Interviewer: What is the target, and where does the binder sit?

Designer: It is a eukaryotic cyclin-like domain-containing protein, possibly just one domain of it. A nanobody is modelled against a site made of helices and neighbouring loops. Structures and binding changes alike come from computer prediction, with no lab measurement.

Interviewer: Here are the sequences, each numbered sequentially rather than by an antibody scheme.

Target: MQKESRTVTLQNGKRRIQQLASQMNLNQHCVDTAFNFFKMAVSKQMTRGRKHTHVIAACLYLTCRAEKTPHMLLDFSDVLQVNVYTLGRTYLHLAKELCINLPDVGQ

Starting nanobody: QVQLQESGGGTVQPGGSLKLSCSAAPETNFRVTAMGWFRQAPGQEREFVAGITWRSGKIYYADSVKGRFTISRDNAMNAVYLQMNSVKAEDTAVYYCAALAIIRRGDYPYDSFYWGQGTQVTVSS

Modelled complex:
């Protein structure tokens, strides 16, 4: 099998969430919340066929929406130098899946 | 509320051209930051076609349309245009305008994606 183990995927994801959050001046609470979203995304196999960078950014952006910070999707697109439309599609898919499974998220 | 109005769809022969237009109706307390186009053929997921950002003017194309389609914008009108040249049968789809906009609701600004109703493009002889 050529795929990363779940443990390695989660370890790399946490590291990358911390790095991106630092660039965006987000606190540790936002990091922890986004990592919880990332763990759920991995368990739902949402990282299959997608760049993990996009899933990580979507998790942090979802956290920003939940915590009512002023961070916008285009800000993440600019920092990561990724297509904002691809990022938005990933976010909408994530929000849909997590709203089904998590009360009060996506309000 | 951000409302998007698409126009320009129709039937076109292979190798022909069409121009799609989309505008965001003006509303209080919103600012468009990006607009673009997605399309959906029967039995398929909605796919990205082209997009442009408002501030920097950065342009994105799906590989399947590069060199054939051109996106442009009119910031003053909150409008985006898709010039479709050298169209092929596989371009047949409903084309949806999409906009990213910053909306103020109460005390908190946030952004969201908004979708138009779609306009049909049919490529047939």
């Amino acid at each position: 099998m050529q795929k990363e183990s779940r443990t390695v995927t989660l370890q790399n994801g946490k590291r990358r969430i911390q790095q991106l959050a630092s660039q965006m001046n987000l606190n540790q609470h936002c990091v922890d919340t986004a990592f919880n979203f990332f763990k759920m995304a991995v368990s739902k196999q949402m990282t299959r066929g997608r760049k993990h960078t996009h899933v990580i950014a979507a998790c942090l952006y979802l956290t920003c929406r939940a915590e009512k910070t002023p961070h916008m999707l285009l800000d993440f697109s600019d920092v990561l130098q990724v297509n904002v439309y691809t990022l938005g599609r990933t976010y909408l898919h994530l929000a849909k899946e997590l709203c089904i499974n998590l009360p009060d998220v996506g309000q | 509320q951000v409302q998007l109005q698409e126009s320009g769809g129709g039937t076109v022969q292979p190798g022909g051209s069409l121009k799609l237009s989309c505008s965001a109706a003006p509303e209080t307390n919103f600012r468009v930051t990006a607009m673009g186009w997605f399309r959906q053929a029967p039995g398929q997921e909605r796919e990205f076609v082209a997009g442009i950002t408002w501030r920097s003017g950065k342009i994105y194309y799906a590989d399947s349309v590069k060199g054939r389609f051109t996106i442009s914008r009119d910031n003053a009108m909150n409008a985006v245009y898709l010039q479709m040249n050298s169209v092929k049968a596989e371009d047949t789809a409903v084309y949806y305008c999409a906009a990213l906009a910053i909306i103020r609701r109460g005390d908190y600004p946030y952004d969201s994606f908004y979708w138009g109703q779609g306009t049909q493009v049919t490529v047939s002889s």

Mutations are in the nanobody, and each is compared with the current lead. What does Phe113 to Ile do in CDR3?

Designer: Predicted binding is weaker. Phe113 rests against the target's Leu73, Tyr85, Gly88 and Leu92, and with Ile the complex has no reliable pose. A smaller, branched side chain probably fills this hydrophobic patch less well.

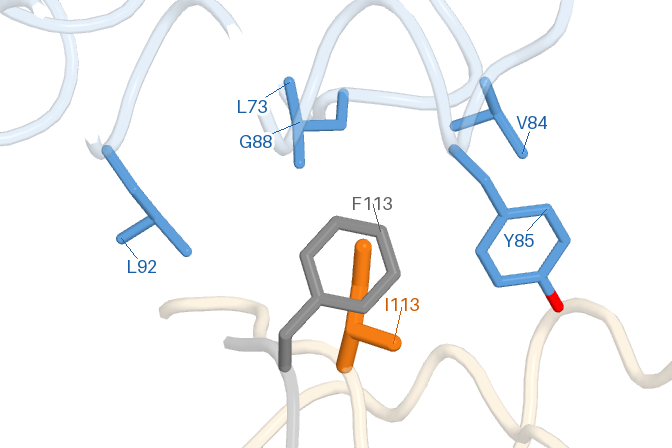
Phe113 to Ile near target Leu73, Tyr85, Gly88 and Leu92, with the old side chain gray, the new one orange and target residues blue. These views use one predicted model apiece and draw its polar contacts as dashes; the discussion ignores those that don't recur across predictions.

Interviewer: And its neighbour, Ser112 to Tyr?

Designer: That is predicted to be harmful. Ser112 has no consistent target contact to lose, yet the variant's placement becomes uncertain. The large ring may not fit.

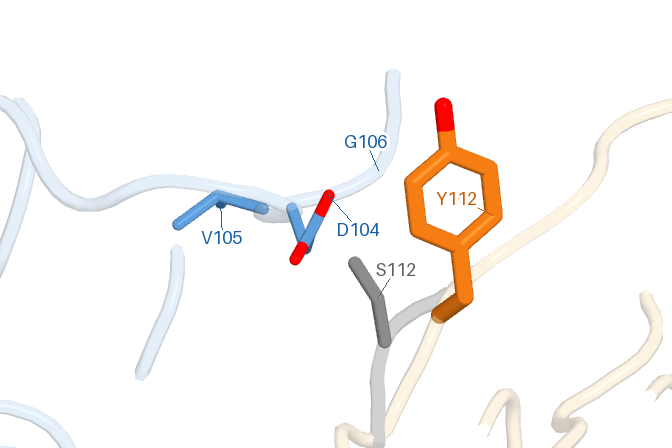
Ser112 to Tyr beside target Asp104, Val105 and Gly106.

Interviewer: What about Leu100 to Thr, also in CDR3?

Designer: It is predicted to be deleterious. Leu100 packs against the target's Leu74, while Thr yields no dependable pose. Being shorter and more polar, it presumably makes a poorer partner for leucine.

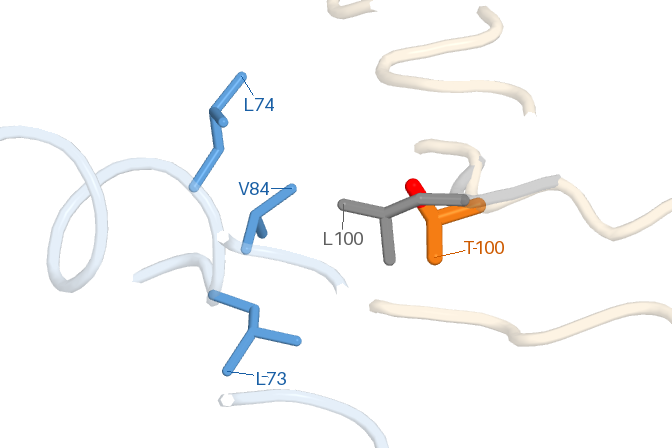
Leu100 to Thr, overlaid on the earlier design's pose, near target Leu73, Leu74 and Val84.

Interviewer: How does Phe113 to Asp fare?

Designer: Predicted binding weakens, and the docking is unresolved. Asp would bring charge to the nonpolar patch around the target's Leu73 and Leu92. Since Ile also loses ground, the ring's size and shape likely matter alongside its hydrophobicity.

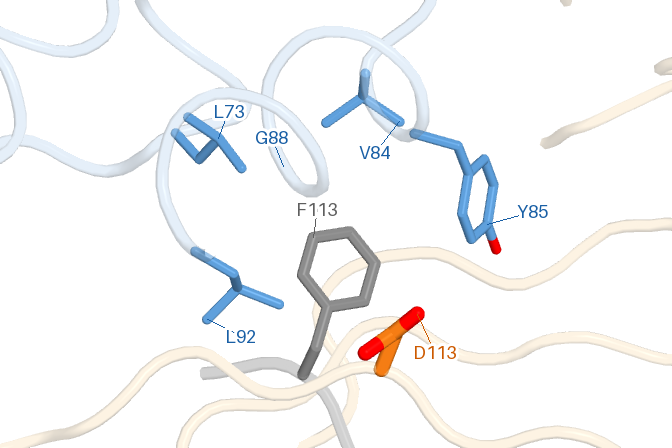
Phe113 to Asp among target Leu73, Tyr85, Gly88 and Leu92.

Interviewer: And Pro109 to Ile, in the same loop?

Designer: Predicted binding is much stronger, making this the current lead. Both residues pack against the target's Met72, so the new contacts lie elsewhere. The nanobody's Tyr108 gains hydrogen bonds to target Arg65 and its backbone, and its Trp115 gains one to the backbone of target Gln107. Removing proline's constraint may let the loop settle better.

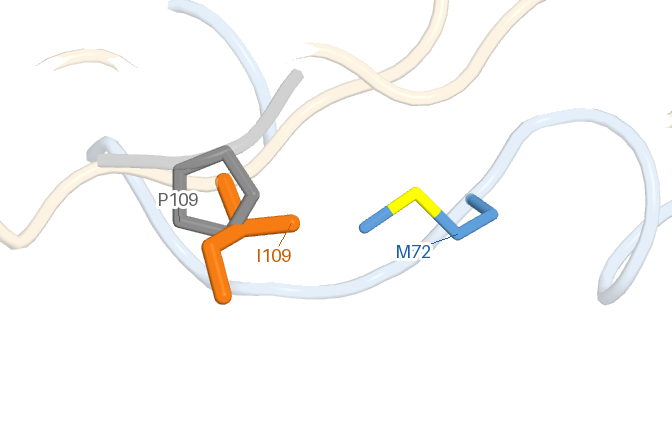
Pro109 to Ile against target Met72.

Interviewer: With Ile109 in place, what does Asp111 to Lys do?

Designer: It is predicted to be very harmful. Asp111, in CDR3, hydrogen-bonds with the target's Tyr61 and Arg65 and the backbone of Leu73 and Leu74, while packing against Met72 and Leu73. Lys gives no trustworthy pose. A long, positive side chain probably cannot replace a compact hydrogen-bond acceptor here.

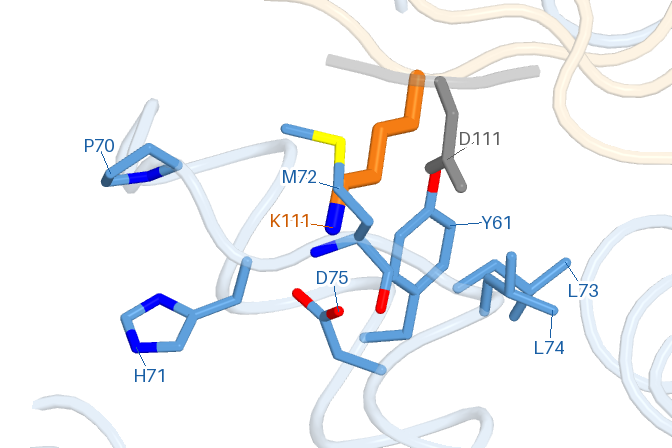
Asp111 to Lys, overlaid on the earlier design's pose, near target Tyr61, Met72, Leu73 and Leu74.

Interviewer: What happens with Ser112 to Tyr on this new background?

Designer: Predicted binding is far weaker. Ser112 now hydrogen-bonds to the backbone of the target's Asp104, and Tyr again leaves the pose uncertain. Two backgrounds suggest that the ring is hard to accommodate.

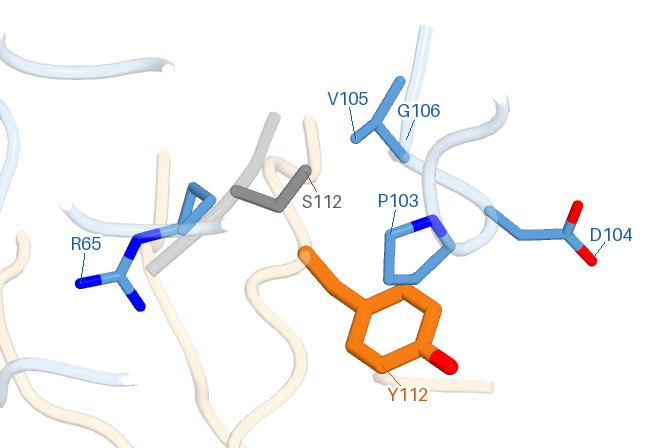
Ser112 to Tyr near target Arg65, Pro103, Asp104 and Val105.

Interviewer: And Asp111 to Glu?

Designer: That is predicted to be strongly deleterious. The charge stays, but Asp's hydrogen-bond network gives way to an unresolved complex. Glu and Lys are both longer than Asp, so exact reach seems important.

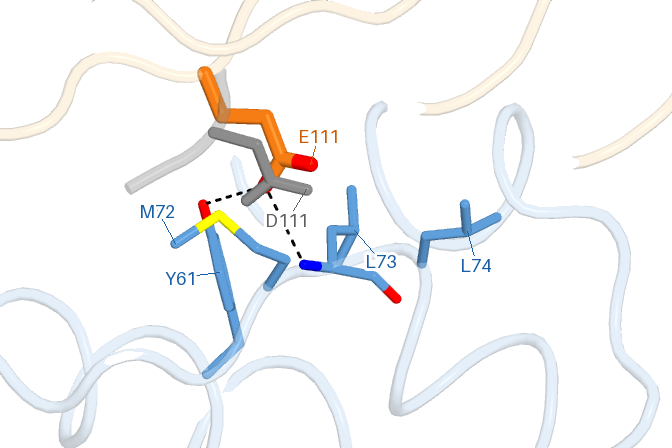
Asp111 to Glu beside target Tyr61, Met72, Leu73 and Leu74.

Interviewer: What comes of Ser112 to Asp?

Designer: It is predicted to be beneficial and joins Ile109 in the current lead. In place of serine's bond to the target's Asp104 backbone, Asp forms a salt bridge with target Arg65, and both hydrogen-bonds and packs with Tyr91. That pairing plausibly outweighs the hydrogen bonds lost from the nanobody's Tyr110 and Trp115.

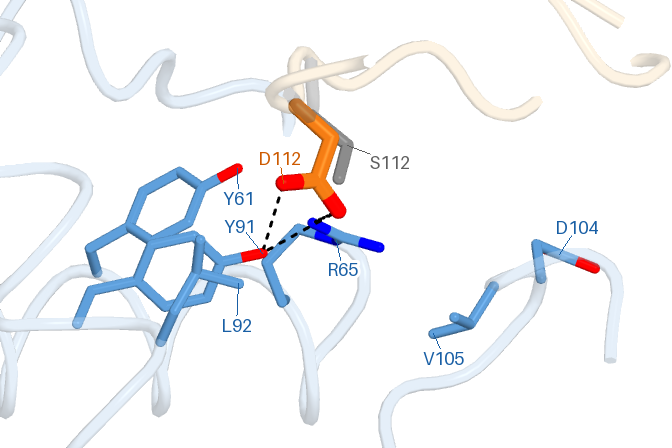
Ser112 to Asp near target Arg65, Tyr91 and Asp104.

Interviewer: How about Tyr108 to Pro, in CDR3?

Designer: Predicted binding becomes much weaker. Tyr108 hydrogen-bonds to the target's Arg65 and packs against Lys68 and Asp104, whereas Pro produces no convincing pose. It removes the ring and hydroxyl while restricting the backbone, and this round cannot separate those effects.

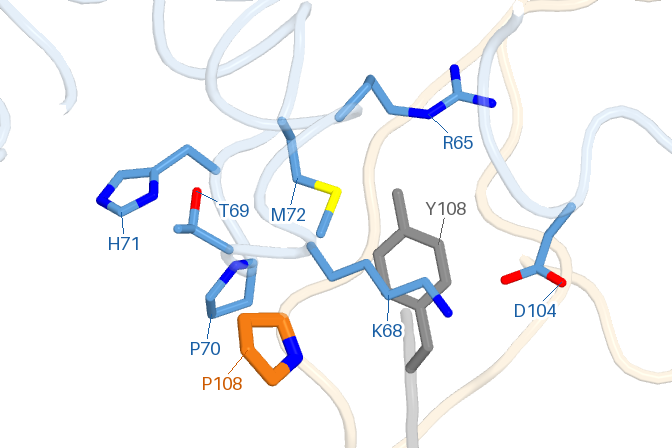
Tyr108 to Pro, overlaid on the earlier design's pose, near target Arg65, Lys68 and Asp104.

Interviewer: Over in CDR2, what does Tyr60 to Gln do?

Designer: It is predicted to be harmful. Tyr60 lies against the target's Asn83 and Tyr85, which Gln only grazes. The broad aromatic surface seems to matter, and packing gained elsewhere does not compensate.

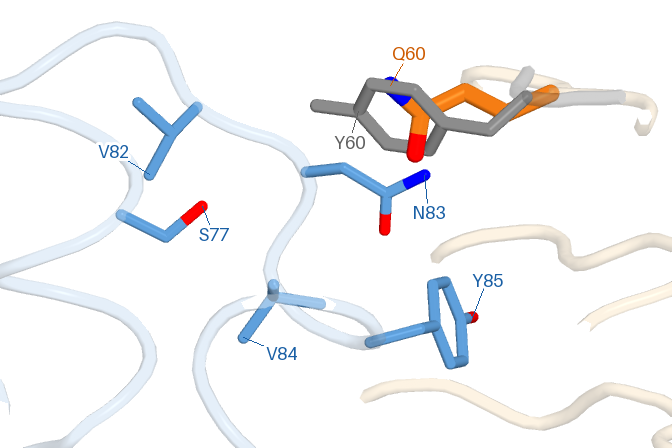
Tyr60 to Gln beside target Asn83 and Tyr85.

Interviewer: And Thr33 to Val, in CDR1?

Designer: It is predicted to be neutral, so the current lead keeps Thr. These similarly shaped residues both pack against the target's Leu74, suggesting the hydroxyl is dispensable. A salt bridge appears between the nanobody's Arg55 and the target's Asp78, without a net gain.

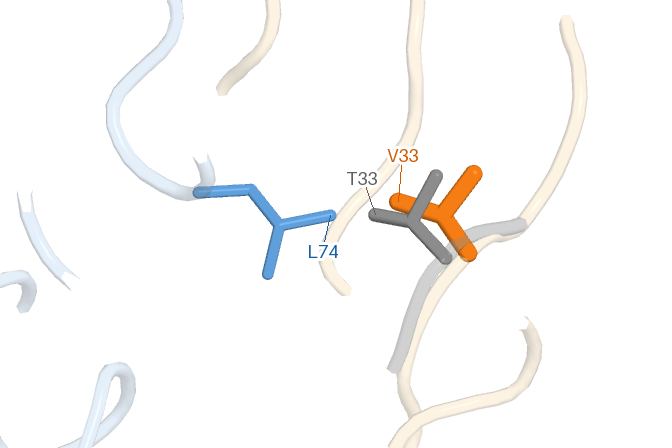
Thr33 to Val against target Leu74.

Interviewer: What about Ile109 to Glu?

Designer: Predicted binding is about the same, and Ile stays. Where Ile packs against the target's Met72, Glu only brushes Thr69, Pro70 and Met72. The nanobody's Tyr108 also loses its hydrogen bonds to target Arg65. So the earlier gain may owe more to removing proline than to those particular contacts.

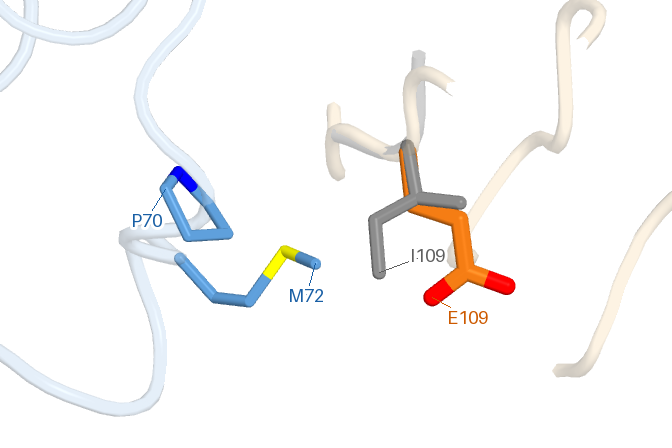
Ile109 to Glu near target Pro70 and Met72.

Interviewer: How does Phe30 to Tyr fare in CDR1?

Designer: It is predicted to be harmless, though no improvement, and is not kept. Neither ring touches the target consistently, so the added hydroxyl has no obvious partner there.

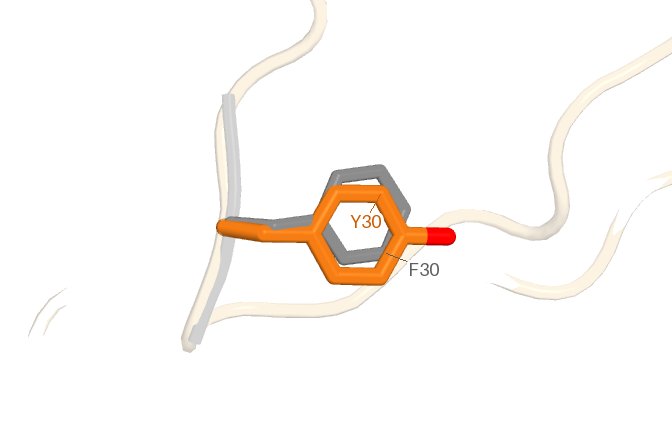
Phe30 to Tyr, with no target residue close enough to draw.

Interviewer: Back in CDR3, what does Tyr110 to Arg do?

Designer: Predicted binding is far weaker. Tyr110 packs against the target's Arg65. Arg does too, but brings two positive charges together, and repulsion is the likely cost. The nanobody's Tyr60 and Tyr108 also lose contacts.

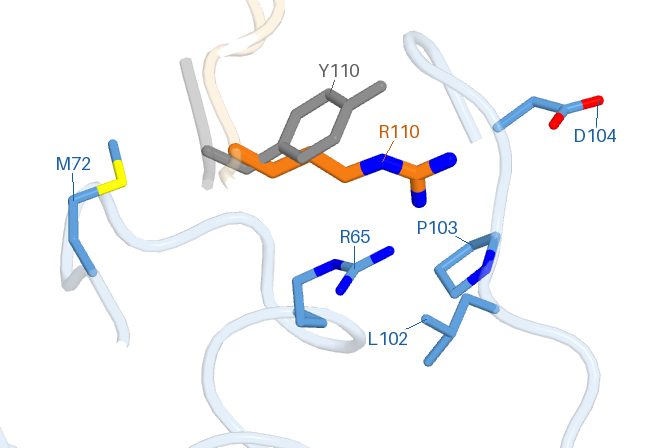
Tyr110 to Arg near target Arg65, Pro103 and Asp104.

Interviewer: And Asp112 to Glu?

Designer: That is predicted to be helpful and becomes the current lead. Glu keeps the salt bridge to the target's Arg65 and the contacts with Tyr91, and adds packing against Asp104 and Val105. The nanobody's Tyr110 also gains packing with target Pro103 and a hydrogen bond to Asp104. The longer, flexible acid seems to engage this target loop while still reaching the arginine.

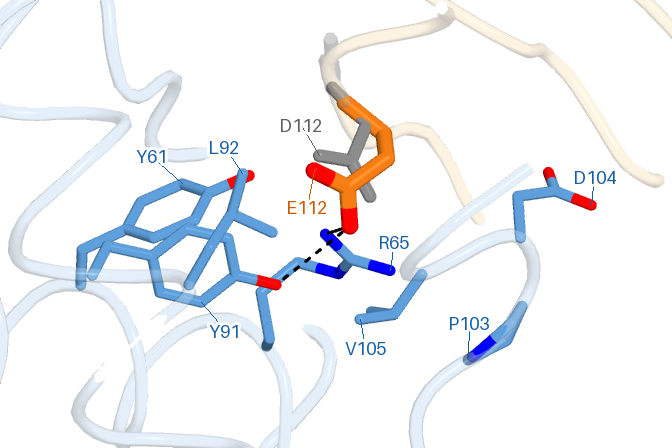
Asp112 to Glu among target Arg65, Tyr91, Asp104 and Val105.

Interviewer: Which design comes out best overall?

Designer: The one carrying Pro109 to Ile and Ser112 to Glu. Its predicted binding is much stronger than the starting nanobody's, and its interface is modelled with confidence.

Final nanobody: QVQLQESGGGTVQPGGSLKLSCSAAPETNFRVTAMGWFRQAPGQEREFVAGITWRSGKIYYADSVKGRFTISRDNAMNAVYLQMNSVKAEDTAVYYCAALAIIRRGDYIYDEFYWGQGTQVTVSS

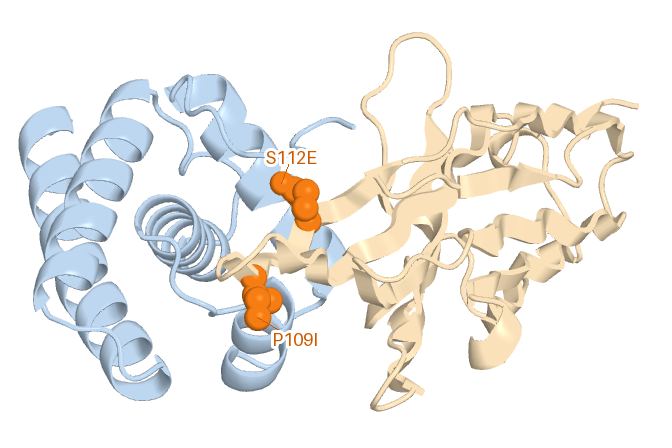
The whole final complex, with the target pale blue, the nanobody pale orange and side chains that differ from the start as orange spheres.

Interviewer: So what does this target want from a binder?

Designer: The predictions favor a CDR3 fitted around the target's Arg65 and the hydrophobic surface by Leu73. On the nanobody, that means a short Asp at 111 for hydrogen bonding, an acid at 112, preferably Glu, and Phe at 113. Tyr108 and Tyr110 are worth keeping beside target Arg65, as are Leu100 against target Leu74 and Tyr60 against target Asn83 and Tyr85. Nanobody position 109 accepts Ile or Glu, while 30 and 33 tolerate the conservative swaps tried.

The predictions disfavor proline at 108 or 109, positive charge at 110, longer side chains at 111, a bulky ring at 112, and giving up the aromatic rings at 60 and 113.